Target, a YkuD domain-containing protein: MKILLYHQHLSKSANLIEGRLLLLDSESPSIANTYIATSGLPNNQRFDCLSSPGKGSIPANNVIGNDCYLVATTPIYMPSVKGVEGNFYKINPHMVTVNGVQRGDFGIHFDANVPGSSGCVVLRTDIGWQAFEKDMKNLLTSGVKEIPLLVSYSR

Starting design, a minibinder of 63 residues: QETEEHVIGDDRFVITFDDDGEPPPDVTRDEDGNRVVITLERLSDDDSDEPSDYRITLLTFDR

Predicted starting complex, target first:
């Protein structure tokens, strides 16, 4: 089974913190691919910002109390959405609650303009983005319409 | 908290955080993305037809 894992550090850094999106193959087992990514805005990639809509990193699964997100392998084309300006791979649940605060509109897309995101997992390199899209297309072609995403943070 | 458990279908994935490990020899810079080495291993016998246990290790280090 193919699984995505997003990991980054969370800290009080004023600079953008980059992490890794990994494509895991549990059957091998192996790490099939790795992509440089980030989630959240600079200065907002902190544990206390996981409840901050539009600023914080995508909430970890253990914060929202689920086992995984699900990522669609078919993108939605969003050429007019600032910061996306291309393909968007929807993350479900698309809306979650963190400490009574609602957050949502999560997805995986390329980091097109301003470094960071309002909560999406955004890929930081063209080479990584092209590889990710190829990997999603290969999964779709094999009949896999969505895959699990694990989100886990370290200090 | 040193572990996280995730159940995906019949499979169980345990994420462990290991901050006691030695850094990989090829990591020479302080970048946030390079302060963690991630591994995936199967803990159960691969000739079993029942739920598999997996370990994902996040080896964290400070350089």
């Amino acid at each position: 089974m193919k699984i995505l894992l997003y990991h980054q550090h969370l800290s009080k850094s004023a600079n953008l913190i980059e992490g890794r999106l990994l494509l895991l193959d549990s059957e091998s087992p192996s790490i099939a691919n790795t992509y440089i990514a980030t989630s959240g805005l600079p200065n907002n990639q902190r544990f206390d910002c996981l409840s901050s809509p539009g600023k914080g990193s995508i909430p970890a699964n253990n914060v929202i109390g689920n086992d995984c997100y699900l990522v669609a392998t078919t993108p939605i084309y969003m050429p007019s959405v600032k910061g996306v300006e291309g393909n968007f791979y929807k993350i479900n649940p698309h809306m979650v609650t963190v400490n009574g605060v609602q957050r949502g509109d999560f997805g995986i897309h390329f980091d097109a303009n301003v470094p960071g995101s309002s909560g999406c997992v955004v890929l930081r390199t063209d080479i990584g983005w092209q590889a990710f899209e190829k990997d999603m297309k290969n999964l779709l072609t094999s009949g896999v319409k969505e895959i699990p995403l694990l989100v886990s943070y370290s200090r | 908290q040193e572990t996280e458990e995730h159940v995906i279908g019949d499979d169980r994935f345990v994420i462990t955080f290991d901050d006691d490990g030695e850094p990989p020899p090829d990591v020479t810079r302080d970048e946030d993305g390079n302060r963690v080495v991630i591994t995936l291993e199967r803990l159960s016998d691969d000739d079993s037809d029942e739920p598999s246990d997996y370990r994902i290790t996040l080896l964290t280090f400070d350089r």

The site lies mostly on the target's strands and nearby loops. Binder I8 and F13 cover a hydrophobic patch around target M1, I3 and L150, while binder I38, L40, Y54 and I56 lie along target L22, L24, S26 and P29. The binder's first strand adds hydrogen bonds to target N62, D67 and S152.

All structures and binding effects here are computational predictions, with no experimental measurements behind them. Each step mutates the current lead, meaning the best design so far.

## Step 1: V7Q

Binder V7, in the first strand, hydrogen-bonds through its backbone to target D67. Does V7Q disrupt the binder's association with the target?

No, predicted association is essentially unaffected, and the starting design remains the current lead. Q7 only grazes D67, while binder H6 gains hydrogen bonds to target N61 and N62, which may compensate.

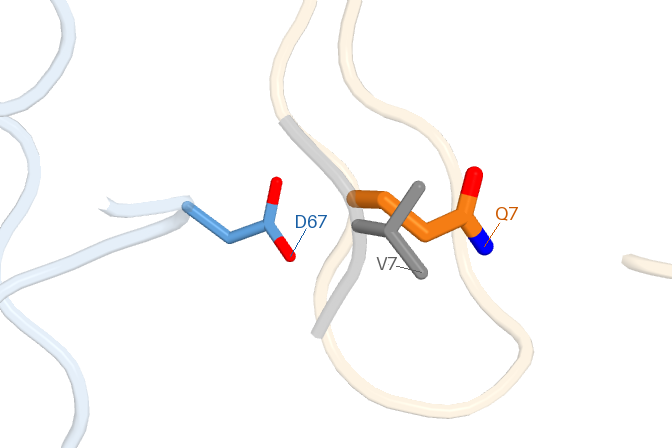
V7Q near target D67, with the old side chain in gray, the new one in orange and the target in blue. In every panel, a dashed line is a polar contact in that particular model; the text counts only contacts that most of the models share.

## Step 2: D53L

Binder D53, in the fourth strand, has no lasting contact with the target. What change in predicted affinity results from D53L?

Predicted affinity rises, and D53L joins the current lead. L53 makes no lasting contact either, but among several shifts elsewhere, binder I15 meets target L5 and binder F17 meets target H7. The benefit is probably indirect, perhaps because leucine suits a strand better than aspartate does.

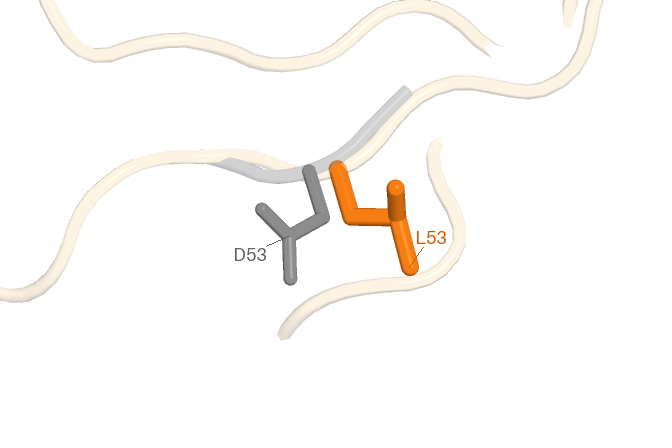
D53L, with no target residue near enough to show.

## Step 3: I8V

Binder I8, in the first strand, nestles among target M1, I3, C68, P148 and L150. How would I8V change the interaction with the target?

It likely wouldn't change the modelled interaction, and I8 stays. Valine loses C68 but reaches the other partners, suggesting that this patch tolerates a slightly smaller branched side chain.

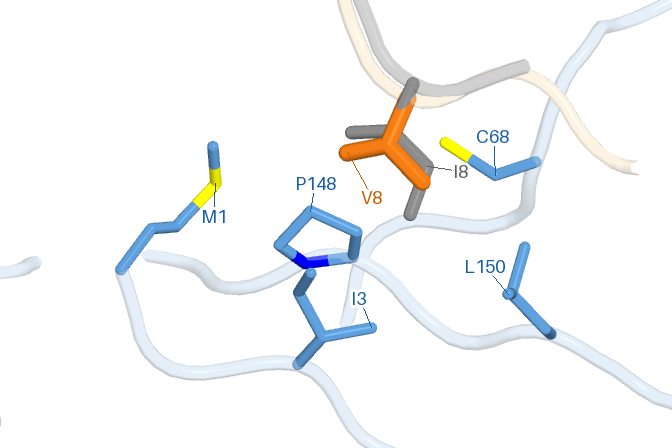
I8V among target M1, I3, C68, P148 and L150.

## Step 4: T60I

Binder T60, in a loop, lightly brushes target H9 and R20. Does T60I disrupt association?

No, computed association is about the same, and the mutation is set aside. I60 merely skims target S154. Neither side chain is closely engaged, which may explain why losing the hydroxyl matters little.

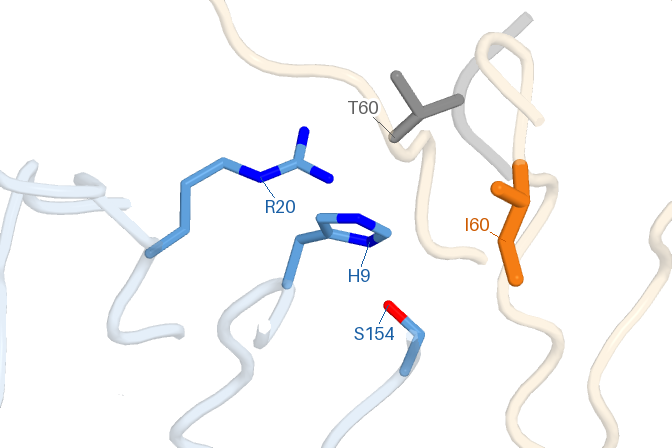
T60I with target H9, R20 and S154.

## Step 5: E4R

Binder E4, in the first strand, hydrogen-bonds to target S152. What happens to predicted affinity with E4R?

Predicted affinity falls, so E4 stays. R4 bonds to the backbone of target Y153 instead, and binder H6 trades its hydrogen bond with target N61 for one with S152. A longer, positively charged side chain may fit this polar area less well, even though it finds a partner.

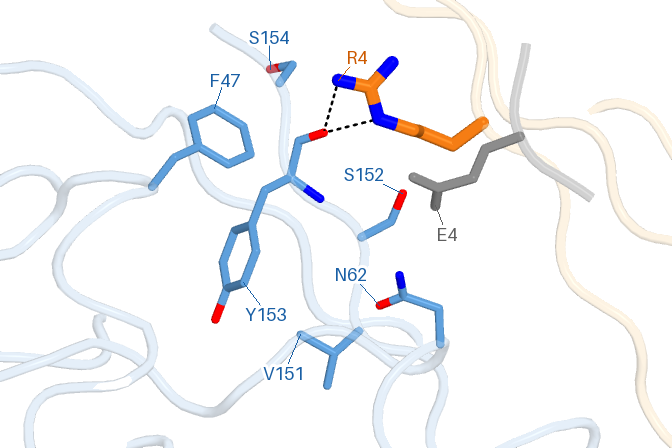
E4R with target N62, S152, Y153 and S154.

## Step 6: I8Y

Binder I8 sits against the hydrophobic patch of target M1, I3, C68, P148 and L150. How would I8Y change the interaction?

It would greatly weaken the predicted interaction, and the current lead stands. Y8 keeps M1 and P148 and reaches target L70, but loses I3, C68 and L150. The ring is probably too bulky to settle where isoleucine does.

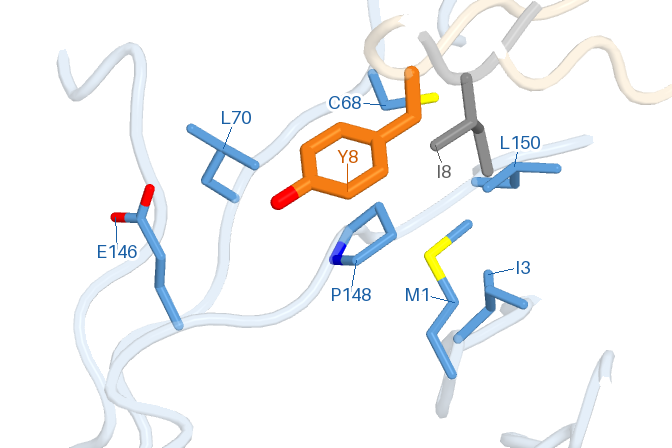
I8Y among target M1, I3, C68, L70, P148 and L150.

## Step 7: I8F

Phenylalanine at binder position 8 offers the same patch a ring with no hydroxyl. Does I8F disrupt association?

Yes, predicted association is severely disrupted, and I8 is retained. The variant cannot be placed reliably on the target. Since both aromatic residues fare badly while valine is tolerated, size and shape seem a likelier cause than tyrosine's polarity.

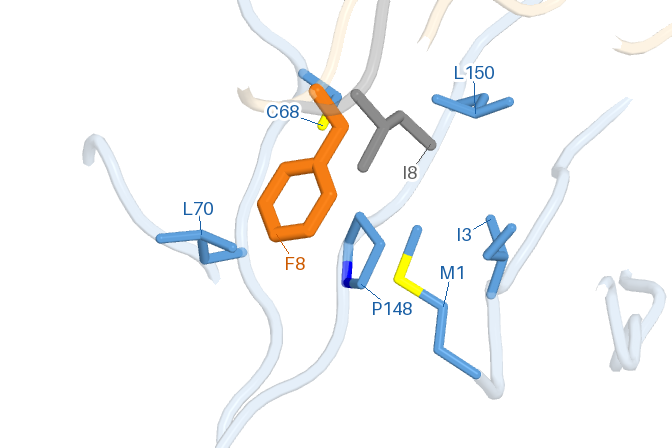
I8F among target M1, I3, C68, L70, P148 and L150.

## Step 8: F13G

Binder F13, in the second strand, rests against target I3. How does predicted affinity respond to F13G?

Predicted affinity falls sharply, so F13 stays. No dependable binding arrangement emerges. Glycine removes the ring covering I3 and makes the backbone more flexible, so both lost packing and a looser strand may contribute.

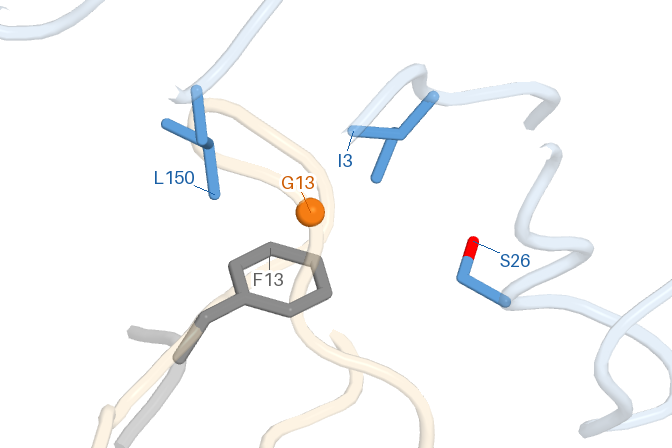
F13G, laid onto the earlier design's pose, with target I3, S26 and L150.

## Step 9: Y54E

Binder Y54, in the fourth strand, lies against target S26 and hydrogen-bonds to its backbone. How would Y54E change the interaction?

It would be expected to weaken it greatly, and the mutation is dropped. The binder's position becomes uncertain. Glutamate lacks tyrosine's flat ring and hydrogen-bond donor, and its charge may be costly to shield from water against this target loop.

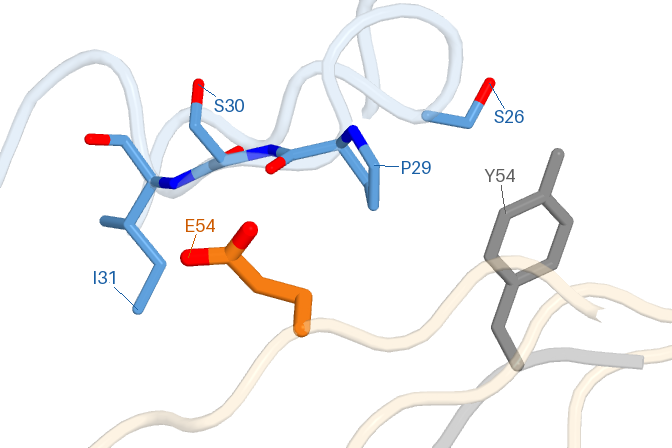
Y54E, laid onto the earlier design's pose, with target S26, P29, S30 and I31.

## Step 10: D11L and T60I

Binder D11, in the second strand, has no consistent target contact, and binder T60 just brushes target H9 and R20. Do D11L and T60I together disrupt association?

No, modelled association is largely unaffected, and neither is kept. L11 now touches target M1 and I60 sits against H9, but binder I15 and F17 lose target L5 and H7, respectively. The gains and losses may cancel.

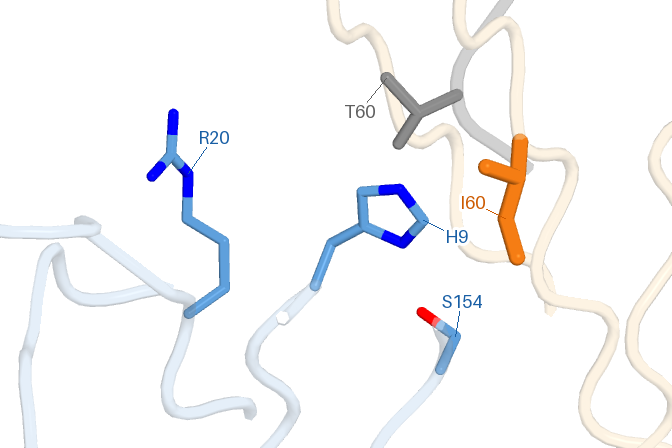
T60I with target H9, R20 and S154.

## Step 11: F17Y and L58I

Binder F17, in the second strand, contacts target H7 and S154, and binder L58, in the fourth, also touches H7. What change in predicted affinity results from F17Y with L58I?

Predicted affinity rises, and both mutations enter the current lead. Y17 keeps S154, I58 keeps H7, and the binder shifts on the target. Binder H6 and V7 regain hydrogen bonds to target D67, while binder E4 loses its bond to target S152. The new seating may explain the gain, but neither mutation can be credited alone.

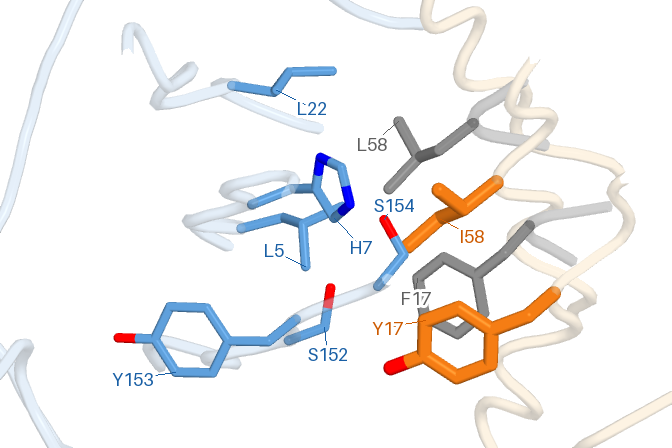
F17Y and L58I with target L5, H7, L22, S152, Y153 and S154.

## Step 12: D32N and D62S

In the binder's loops, D32 grazes target A14 and I17, and D62 hydrogen-bonds to target H9. How would D32N with D62S change the interaction?

They likely wouldn't change the predicted interaction, and neither is carried forward. Neither new residue holds a target contact, though binder E4 bonds to target S152 and binder Y17 to the backbone of target Y153. The lost loop contacts may be minor, or offset by these gains.

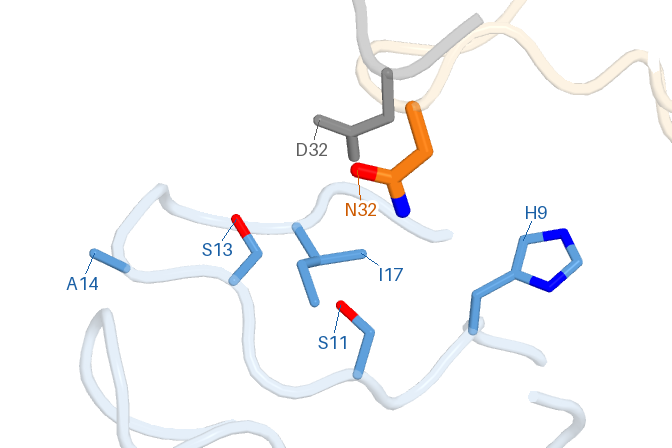
D32N with target H9, S11, S13, A14 and I17.

## Step 13: E4R and V7E

Binder E4 now hydrogen-bonds to target N62, and the backbone of binder V7 to target D67. Does combining E4R with V7E disrupt association?

Yes, predicted association is disrupted, and the current lead stands. R4 still bonds to N62 and also lies against it, while E7 brings a negative charge close to D67. Repulsion is plausible, but E4R alone is unfavorable in step 5, so V7E cannot be singled out.

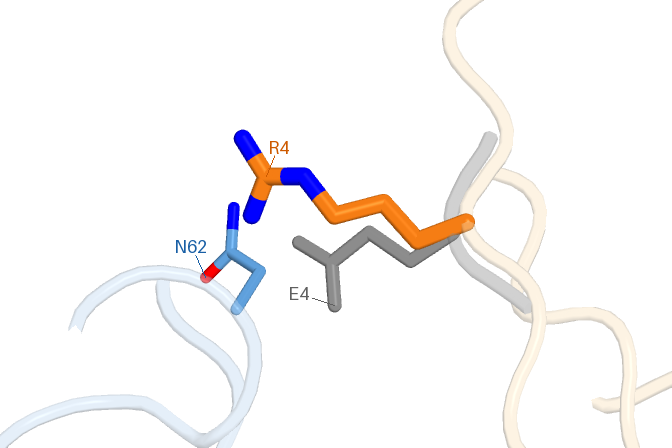
E4R beside target N62.

## Step 14: Y54S

Binder Y54 still rests on target S26 and bonds to its backbone. What happens to predicted affinity with Y54S?

Predicted affinity falls steeply, so Y54 stays. S54 scarcely reaches target P29, the binder shifts, and binder V7 loses its bond to target D67. Serine has a hydroxyl but little reach. Together with Y54E, this suggests that the position needs a ring that both packs and carries a hydroxyl to the loop.

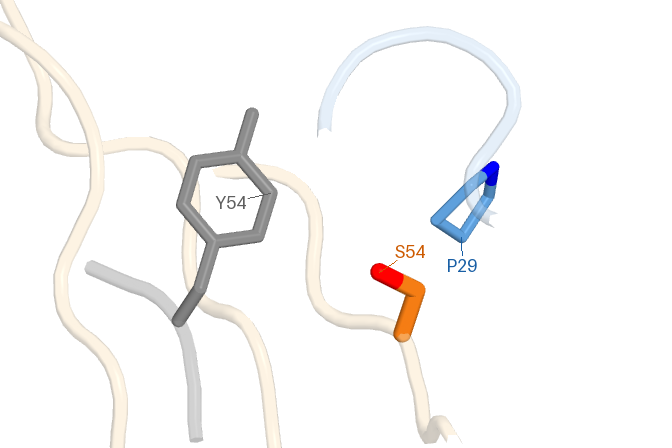
Y54S near target P29, with the old binder laid onto the new pose.

## Step 15: I38Q

Binder I38, in the third strand, presses against target H7 and L22. How would I38Q change the interaction?

It would weaken the computed interaction, and I38 is retained. Q38 keeps L22 but loses H7, which binder Y17 now touches. A polar amide is probably a poorer neighbor for leucine than a branched hydrocarbon is.

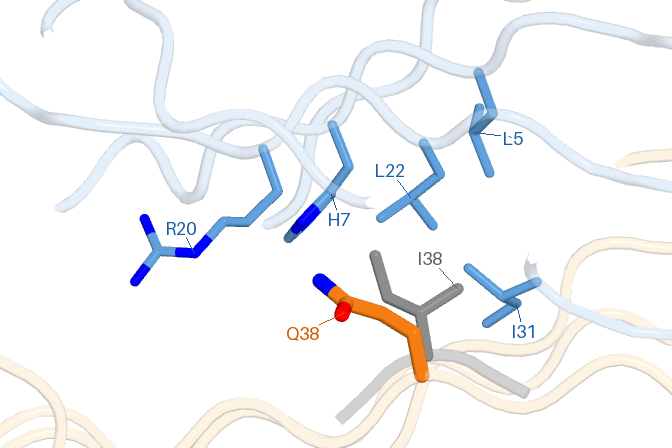
I38Q with target L5, H7, R20, L22 and I31.

## Step 16: L40D

Binder L40, also in the third strand, leans on target P29. Does L40D disrupt association?

Yes, association is predicted to be badly disrupted, and L40 stays. No trustworthy placement of the binder results. Aspartate likely gives up nonpolar contact and puts a charge beside a proline ring that cannot stabilize it.

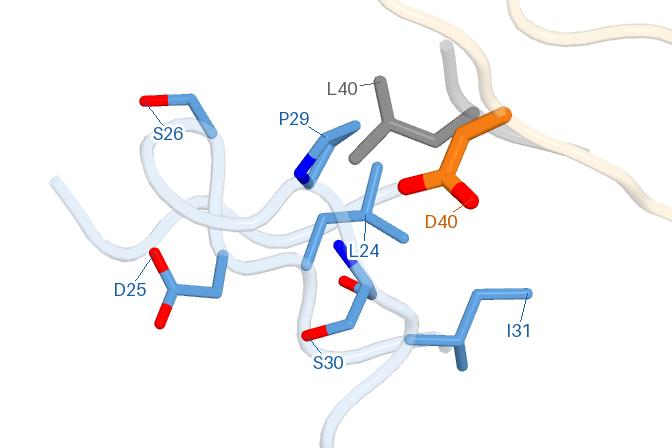
L40D with target L24, D25, S26, P29, S30 and I31.

## Step 17: V37P

Binder V37, in the loop just before the third strand, has no persistent target contact. What change in predicted affinity results from V37P?

Predicted affinity rises, and V37P joins the current lead. P37 holds no target contact either. Elsewhere, binder E4 bonds to target S152, and binder Y17 meets target H7 and bonds to the backbone of target Y153, while binder V36 leaves H7. Proline restricts the backbone and may steady the loop in a shape that seats the strands better.

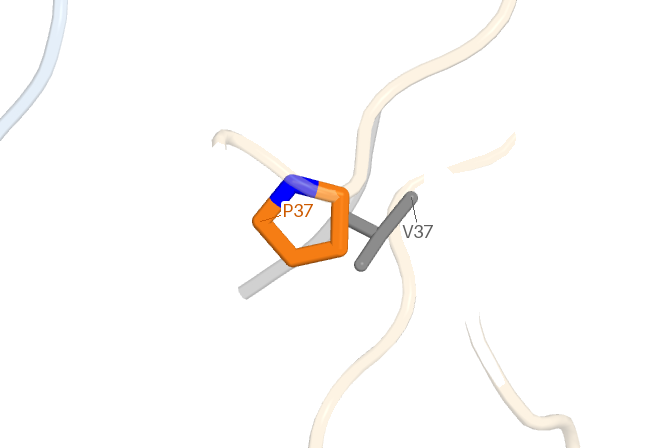
V37P, with no target residue near enough to show.

## The best design and what the target favors

The best design carries F17Y, V37P, D53L and L58I, and its predicted binding ranks far above the start's: QETEEHVIGDDRFVITYDDDGEPPPDVTRDEDGNRVPITLERLSDDDSDEPSLYRITILTFDR

Its interface is modelled with confidence. Beyond the strands, the binder loop from T28 to D32 lies across target residues including T34 and I36, with a salt bridge from binder D30 to target R20.

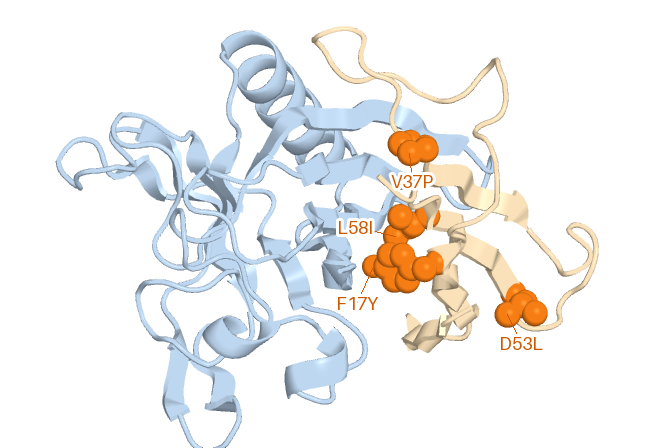
The final complex, with the target in pale blue, the binder in pale orange and the side chains that differ from the start as orange spheres.

The predictions favor well-fitted nonpolar contacts at binder positions 8, 13, 38 and 40. That means isoleucine or valine at 8 and phenylalanine at 13 against the patch around target I3, isoleucine at 38 against target L22, and leucine at 40 against target P29. They also favor tyrosine at binder position 54, reaching target S26, and glutamate over arginine at 4, near target N62 and S152.

Binder L53 and P37 appear to help indirectly, while Y17 and I58 are supported only as a pair. Extra hydrophobicity at binder positions 11 and 60 brings no predicted gain. The changes to avoid, by these predictions, are aromatic rings at 8, glycine at 13, polar or charged replacements at 38 and 40, short or acidic residues at 54, arginine at 4 and, less certainly, a negative charge beside target D67.